Scientist: The surface to be covered is a patch of strands, loops and a little helix on an SRPBCC family protein from Deinococcus.

The target sequence is: MNGRFGPLDGGYALAAAWTGQEFQGRIGSFLNGMDVRIGATPTGLTGRVGGVSFGFDVEAEVAGTRMQGRLGSYLDGTDFVLEFTPEGAAGRIGGVLDGQDMTLQLYAGEVRGRLGGVTQGWDVRMDLGAVPFPLAALLAVCAHRVQTESQRAAQDARRQG

The starting minibinder, 90 residues long, is: MSEETIRKLEEVEKKREELLEELPEGEERERYEKLSERAVEILERIAESGDYASFMFLVSLFFIFYQSPEQLERFVKIAEEVLEEEEAKQ

Predicted complex (target, then binder):
Amino acid sequence: MNGRFGPLDGGYALAAAWTGQEFQGRIGSFLNGMDVRIGATPTGLTGRVGGVSFGFDVEAEVAGTRMQGRLGSYLDGTDFVLEFTPEGAAGRIGGVLDGQDMTLQLYAGEVRGRLGGVTQGWDVRMDLGAVPFPLAALLAVCAHRVQTESQRAAQDARRQG
Amino acid sequence: MSEETIRKLEEVEKKREELLEELPEGEERERYEKLSERAVEILERIAESGDYASFMFLVSLFFIFYQSPEQLERFVKIAEEVLEEEEAKQ
Repeated sequence: MNGRFGPLDGGYALAAAWTGQEFQGRIGSFLNGMDVRIGATPTGLTGRVGGVSFGFDVEAEVAGTRMQGRLGSYLDGTDFVLEFTPEGAAGRIGGVLDGQDMTLQLYAGEVRGRLGGVTQGWDVRMDLGAVPFPLAALLAVCAHRVQTESQRAAQDARRQG
Repeated sequence: MSEETIRKLEEVEKKREELLEELPEGEERERYEKLSERAVEILERIAESGDYASFMFLVSLFFIFYQSPEQLERFVKIAEEVLEEEEAKQ
């Protein structure tokens, strides 16, 4: 699969493959992106975005047509939920009051959507190839967290400097 | 049942057969055979119900969780929940 999250200027290229055992991909440029590794376990999906020093853990479960999980640590992470429908997927990341909407539309192996709500959100587009849609949807959620973590770090740097 | 639905079921069956041939005879192979037979049965019933969206979702999950009896048991549990919801609508 290949895709993009956000604008051509400042967004993230998306690339990934499903090996049959592990979902392997990258969020961002060849030189300055973050690697993604997510595997299937008997309880769900588990993996990581980024390396040892930077990045976050990924945990997700599937029950019925619903995927729910957490990006990041127990204390410092963010919960998400996706409901899968005939037209794609929809859900939220974060809490009920301060969370952000996510919508994805699936048509003929192409995914289009928006993550992070109407005002602050970014558009996503993905050509799935052989990647199962639930894994592609999870990649989009991970890309959103990469965006929000980058924005938070930039704001903190401005305040300190 | 559409040609695409039939083709997807054939892909699932092909993967099932490949895994069974790779597993040595014994308890693990027998467990996989029973779970995968149930998985295919559920997929066929959902396909016959005409709920194409649930069918394609479950096929996607099968290709994520098919490689071991433990993963396949998780898949079957999910698939049974989807089937129960589908049958409750009727």

What are we judging the replacements by?

Colleague: Structures and effects all come from computational prediction, with no experiment to confirm them. Each mutant is compared with the parent, the best design up to that point. The starting design has no reliable placement on the target, so its residues have no contacts we can assign.

Scientist: What does S60L+Q67N+R74F do, with replacements in the binder's third helix, the following loop and the fourth helix?

Colleague: It ranks worse than the parent and also lacks a dependable pose. Leucine and phenylalanine add hydrophobic surface, but there are no contacts to explain the result.

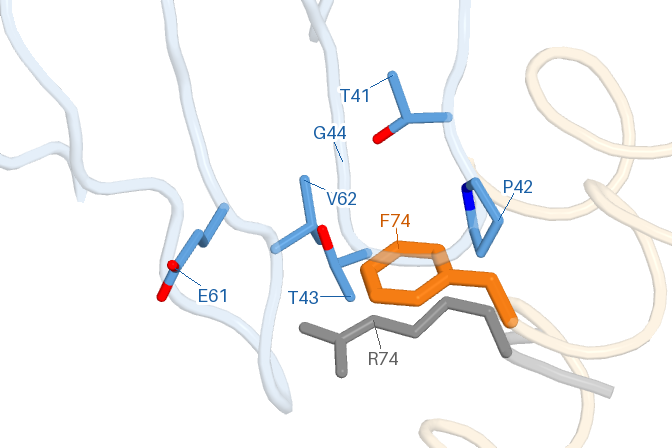
R74F is shown near target T41, P42 and E61, with the old side chain gray, the new one orange and target residues blue. These views use one predicted model apiece and draw its polar contacts as dashes; the description keeps to bonds found in a majority of the models.

Scientist: And F65M+Q67T+E70S, around the turn between those helices?

Colleague: That mutant is predicted to bind more weakly. It trades a ring for a flexible chain and shortens two polar side chains, and its placement remains uncertain.

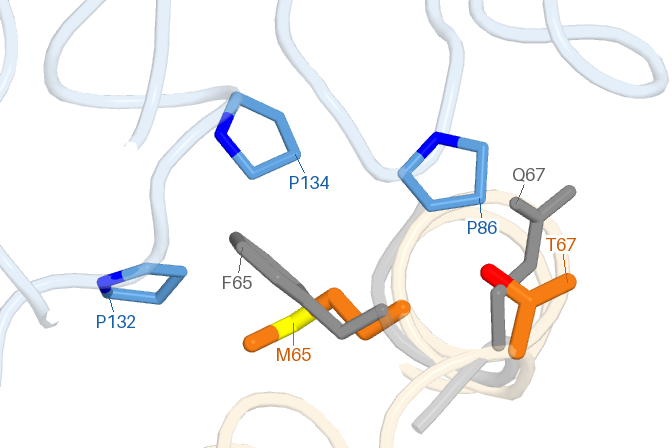
F65M and Q67T appear with target P86, P132 and P134, the old binder laid onto the new pose.

Scientist: I64Y+I78V+E81G enlarges a side chain in the third helix and trims two in the fourth. How does it fare?

Colleague: It ranks worse, again without a settled pose. Glycine tends to loosen a helix, which may contribute.

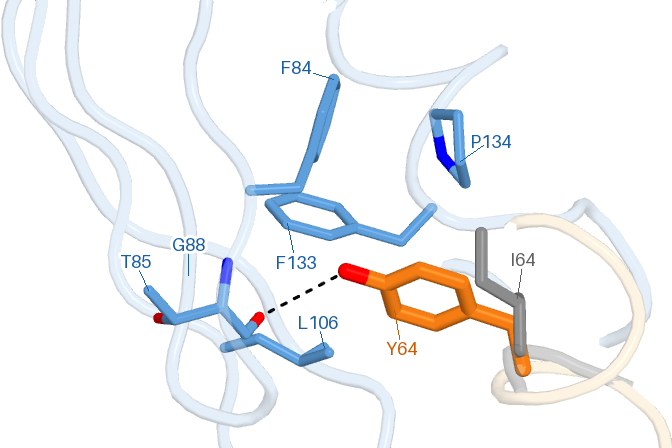
I64Y is drawn with target F84, F133 and P134, the old binder overlaid on the new pose.

Scientist: What about F57S+S60W+I64M, all along the third helix?

Colleague: The combination is predicted to diminish binding. An aromatic ring effectively moves one turn along the helix, and no convincing docking emerges.

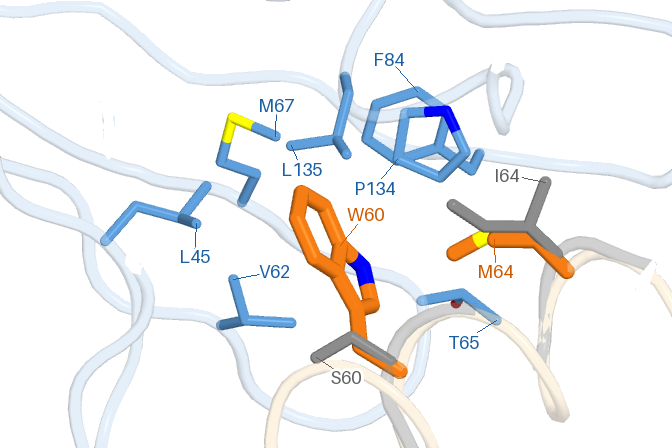
I64M and S60W are shown with target V62, F84 and P134, the old binder laid onto the new pose.

Scientist: In the same helix, what happens with F57Y+F63I+I64Q?

Colleague: It is predicted to bind worse. Two hydrophobic positions gain polar groups, but without a trustworthy pose I can't say what those meet.

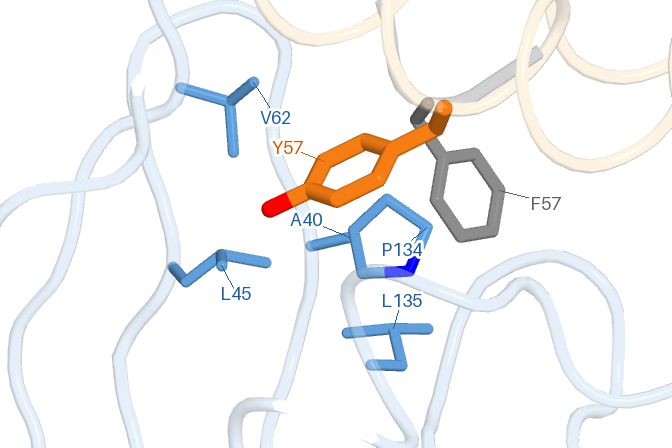
F57Y appears with target L45, V62 and P134, the old binder superimposed on the new pose.

Scientist: And F57V+I64S+R74K, which shrinks two hydrophobic residues and keeps a positive charge?

Colleague: This too ranks worse and finds no clear position, so the cause is unresolved. The starting design is still the parent.

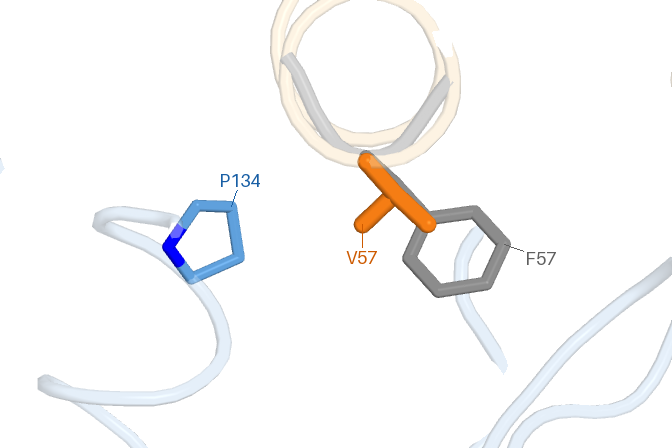
F57V is drawn with target P134, the old binder laid onto the new pose.

Scientist: L58Y+F63P+Q71I puts a tyrosine and a proline in the third helix and an isoleucine in the fourth. What comes of that?

Colleague: It is predicted to bind far more tightly and becomes the parent. Now there is a credible pose. The binder's Y58 lies against target G64 and hydrogen-bonds to its backbone. Its I71 rests on target A40, T41 and P42, while its P63 just grazes target W18, G20 and P132.

Glycine leaves the backbone accessible, which plausibly suits tyrosine's flat ring and hydroxyl. Isoleucine probably matches the small, largely nonpolar loop surface better than glutamine, and proline may reshape the helix end. They arrive together, so none can take the credit alone.

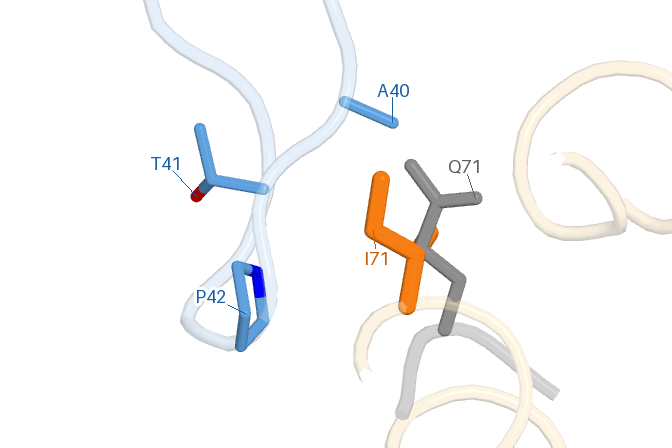
Q71I is shown with target A40, T41 and P42.

Scientist: From this parent, what does F57V+S60M+R74V change?

Colleague: The binder's F57 nestles among target V62, G64, T65, F84 and P134. Its S60 touches target P134, and its R74 lies on target P42 and forms a salt bridge with target E61. The mutant ranks far worse and loses the defined pose. Valine probably cannot fill the ring's space, methionine may crowd the proline, and the charge pair is no longer possible.

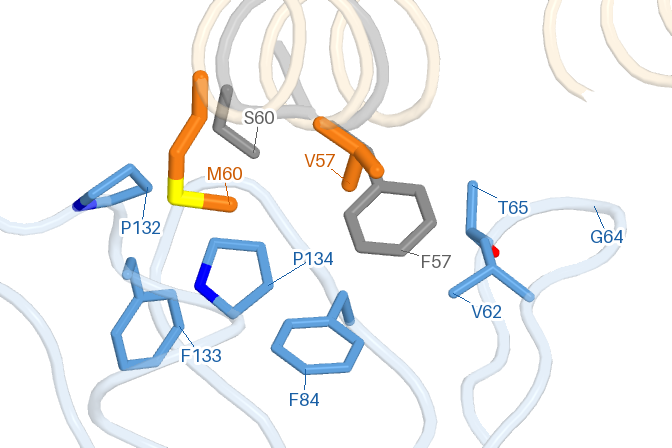
F57V and S60M appear with target V62, F84 and P134, the mutant laid onto the parent's pose.

Scientist: What about Y52P+Y58A+I64S?

Colleague: In the parent, Y52 leans on target P86, Y58 holds the backbone of target G64, and I64 meets target P132 and L135. The modelled interface deteriorates sharply, leaving no reliable pose. Stripping away two rings and a hydrophobic branch likely removes support along the whole third helix.

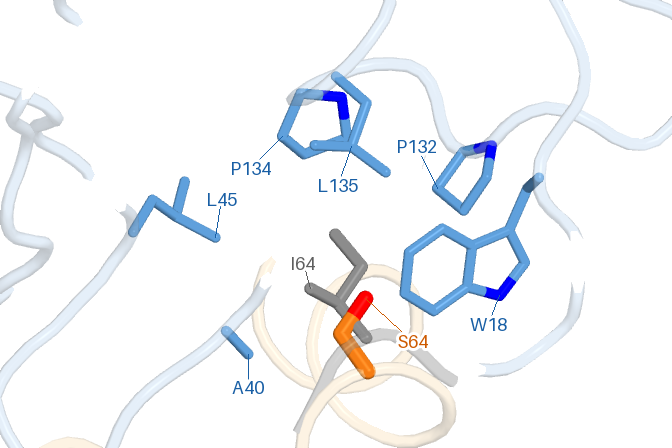
I64S is drawn with target W18, P132 and L135, the mutant overlaid on the parent's pose.

Scientist: How does S60E+F65H+I78E compare?

Colleague: The parent's S60 sits against target P134, its F65 brushes target A40, G44 and L45, and its I78 covers target V62. The mutant is predicted to bind much worse, and its docking becomes uncertain. Burying charged or polar groups against these nonpolar residues would mean shedding water with little in return, a likely reason.

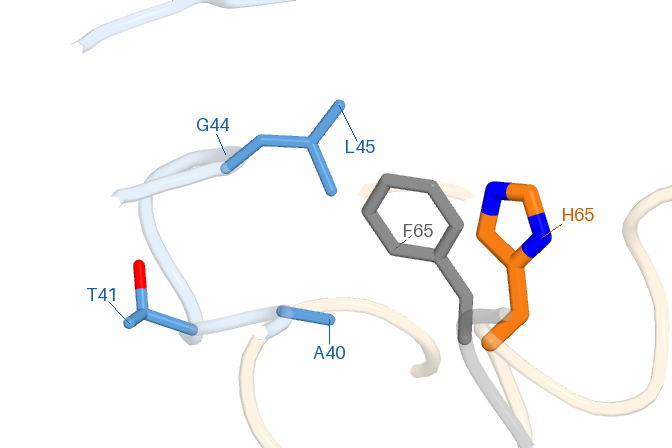
F65H is shown with target A40, G44 and L45, the mutant laid onto the parent's pose.

Scientist: Y52W+Y58F+I71S keeps both aromatic positions aromatic. What is the result?

Colleague: Those binder residues contact target P86, target G64 and the target's A40 to P42 stretch, respectively. The mutant ranks far worse, with no firm placement. Phenylalanine lacks the hydroxyl for a hydrogen bond, serine offers little to pack with, and tryptophan is bulkier. Any of these could matter.

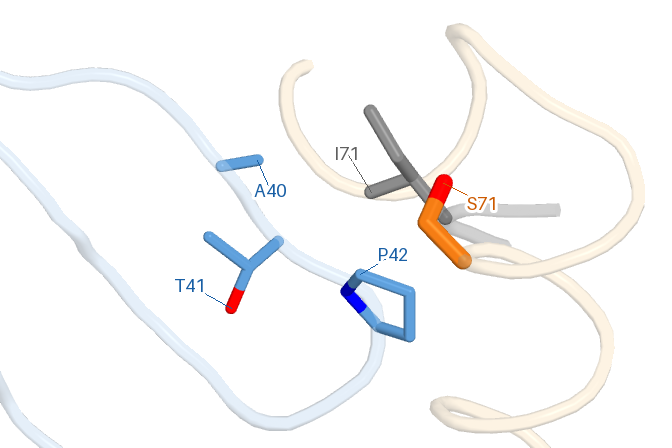
I71S appears with target A40, T41 and P42.

Scientist: And F57Y+L61F+R74K, three replacements by related side chains?

Colleague: The parent's F57 and L61 both touch target V62 and P134, and its R74 reaches target P42 and E61. Binding is predicted to be much weaker, and the pose is no longer dependable. Perhaps the centre is too snug for an added hydroxyl and a second ring, or lysine substitutes poorly for arginine.

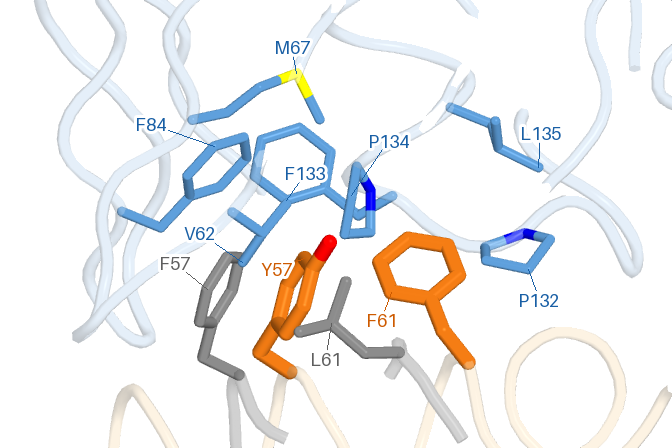
F57Y and L61F are drawn with target V62, F84 and P134, the mutant superimposed on the parent's pose.

Scientist: What does S54D+Q67E+V82L do?

Colleague: Beforehand, the binder's S54 skims target T65, its Q67 lies against target Q21, and its V82 meets target G64. The mutant ranks far worse and has no secure pose. The new acids may be costly to shield from water, and leucine may be too long beside the glycine, but the contacts don't single out a cause.

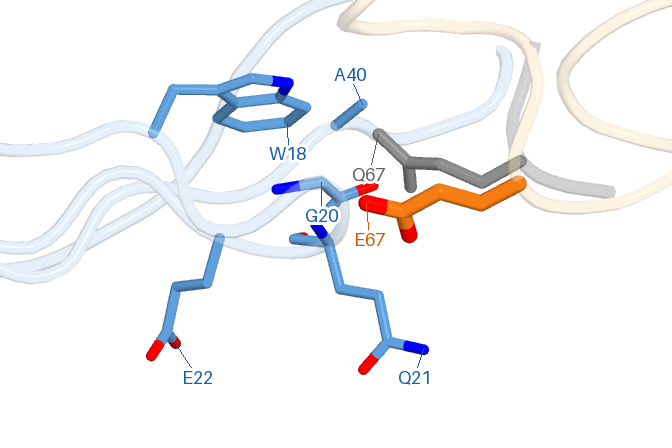
Q67E is shown with target G20, Q21 and E22.

Scientist: How about M56I+Q67N+I71P?

Colleague: The parent's M56 touches target P86, alongside the Q67 and I71 contacts already described. The modelled interface deteriorates greatly, though a pose survives. The binder's I56 still meets target P86, and its N67 contacts target G20 and Q21, gaining a hydrogen bond to the G20 backbone. However, its P71 retains only target A40, and its R74 loses the salt bridge to target E61. Proline may disturb the start of the fourth helix, costing more than the new hydrogen bond supplies.

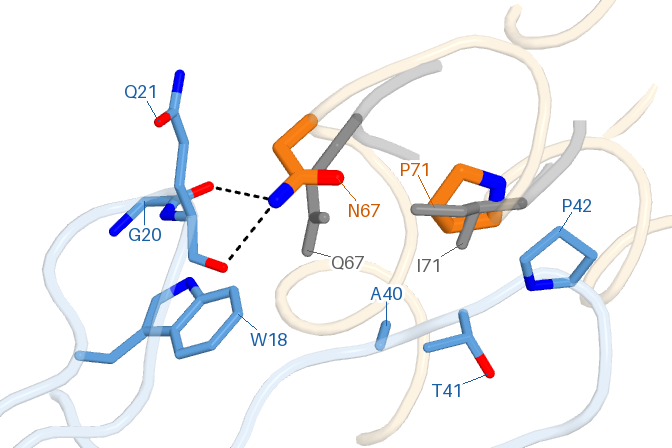
Q67N and I71P appear with target G20, Q21, A40 and P42.

Scientist: L19A+E21K+I46M lies in the binder's first two helices. What happens there?

Colleague: None of the three old residues has a steady target contact. The mutant is predicted to boost binding greatly and becomes the parent. The new residues make no steady contact either, but the binder's F65 now sits firmly on target G44. The helices may settle differently and present the binding face better, although the contacts hardly explain a gain this large.

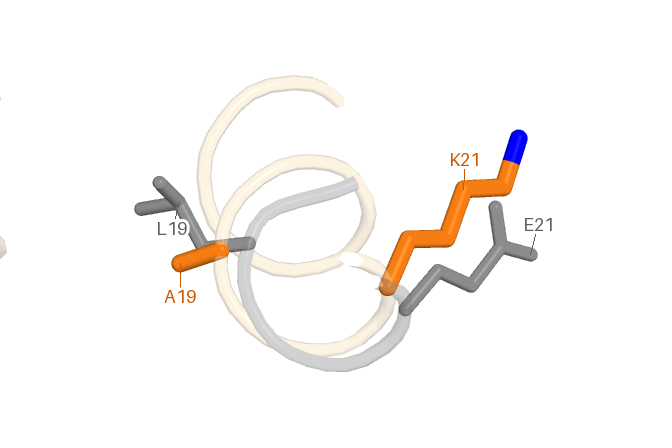
L19A and E21K are shown with no target residue close enough to be drawn.

Scientist: Which design comes out best overall?

Colleague: That one, which carries L58Y+F63P+Q71I and L19A+E21K+I46M. It ranks far better than the start and has a confidently predicted interface.

Its sequence is: MSEETIRKLEEVEKKREEALKELPEGEERERYEKLSERAVEILERMAESGDYASFMFYVSLFPIFYQSPEILERFVKIAEEVLEEEEAKQ

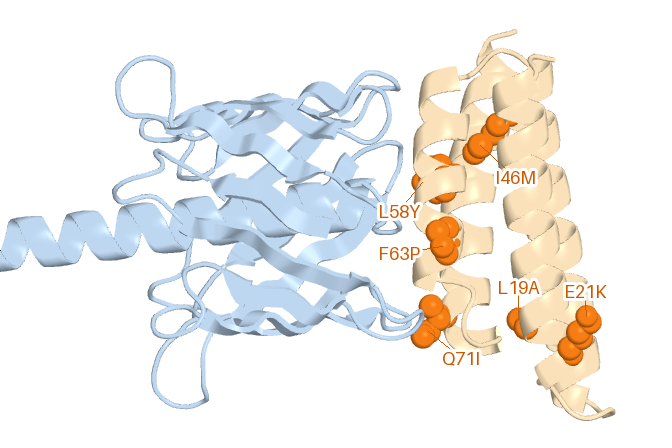
The whole final complex shows the target in pale blue, the binder in pale orange and side chains that differ from the start as orange spheres.

Scientist: So what does this target want from a binder?

Colleague: The predictions favor a mostly hydrophobic face on the binder's third and fourth helices. At its centre, phenylalanine at 57 and leucine at 61 meet target V62 and P134, with a small serine at 60. Isoleucine at 64 covers target W18, P132 and L135, and phenylalanine at 65 covers target A40, G44, L45 and V62. The binder's I71 and R74 rest on target P42, its I78 on target V62 and its V82 on target G64, while its Y52, A53 and M56 gather around target P86.

Hydrogen bonds add direction, from the binder's Y58 to the target G64 backbone and from its P63 backbone to target W18. At the rim, its neutral Q67 lies against target G20 and Q21.

The predictions disfavor mutants that shrink or crowd the central side chains, put acids against nonpolar surface, or place serine or proline at binder position 71. Every mutant combines replacements, so these preferences are inferences, and residues away from the interface deserve attention too.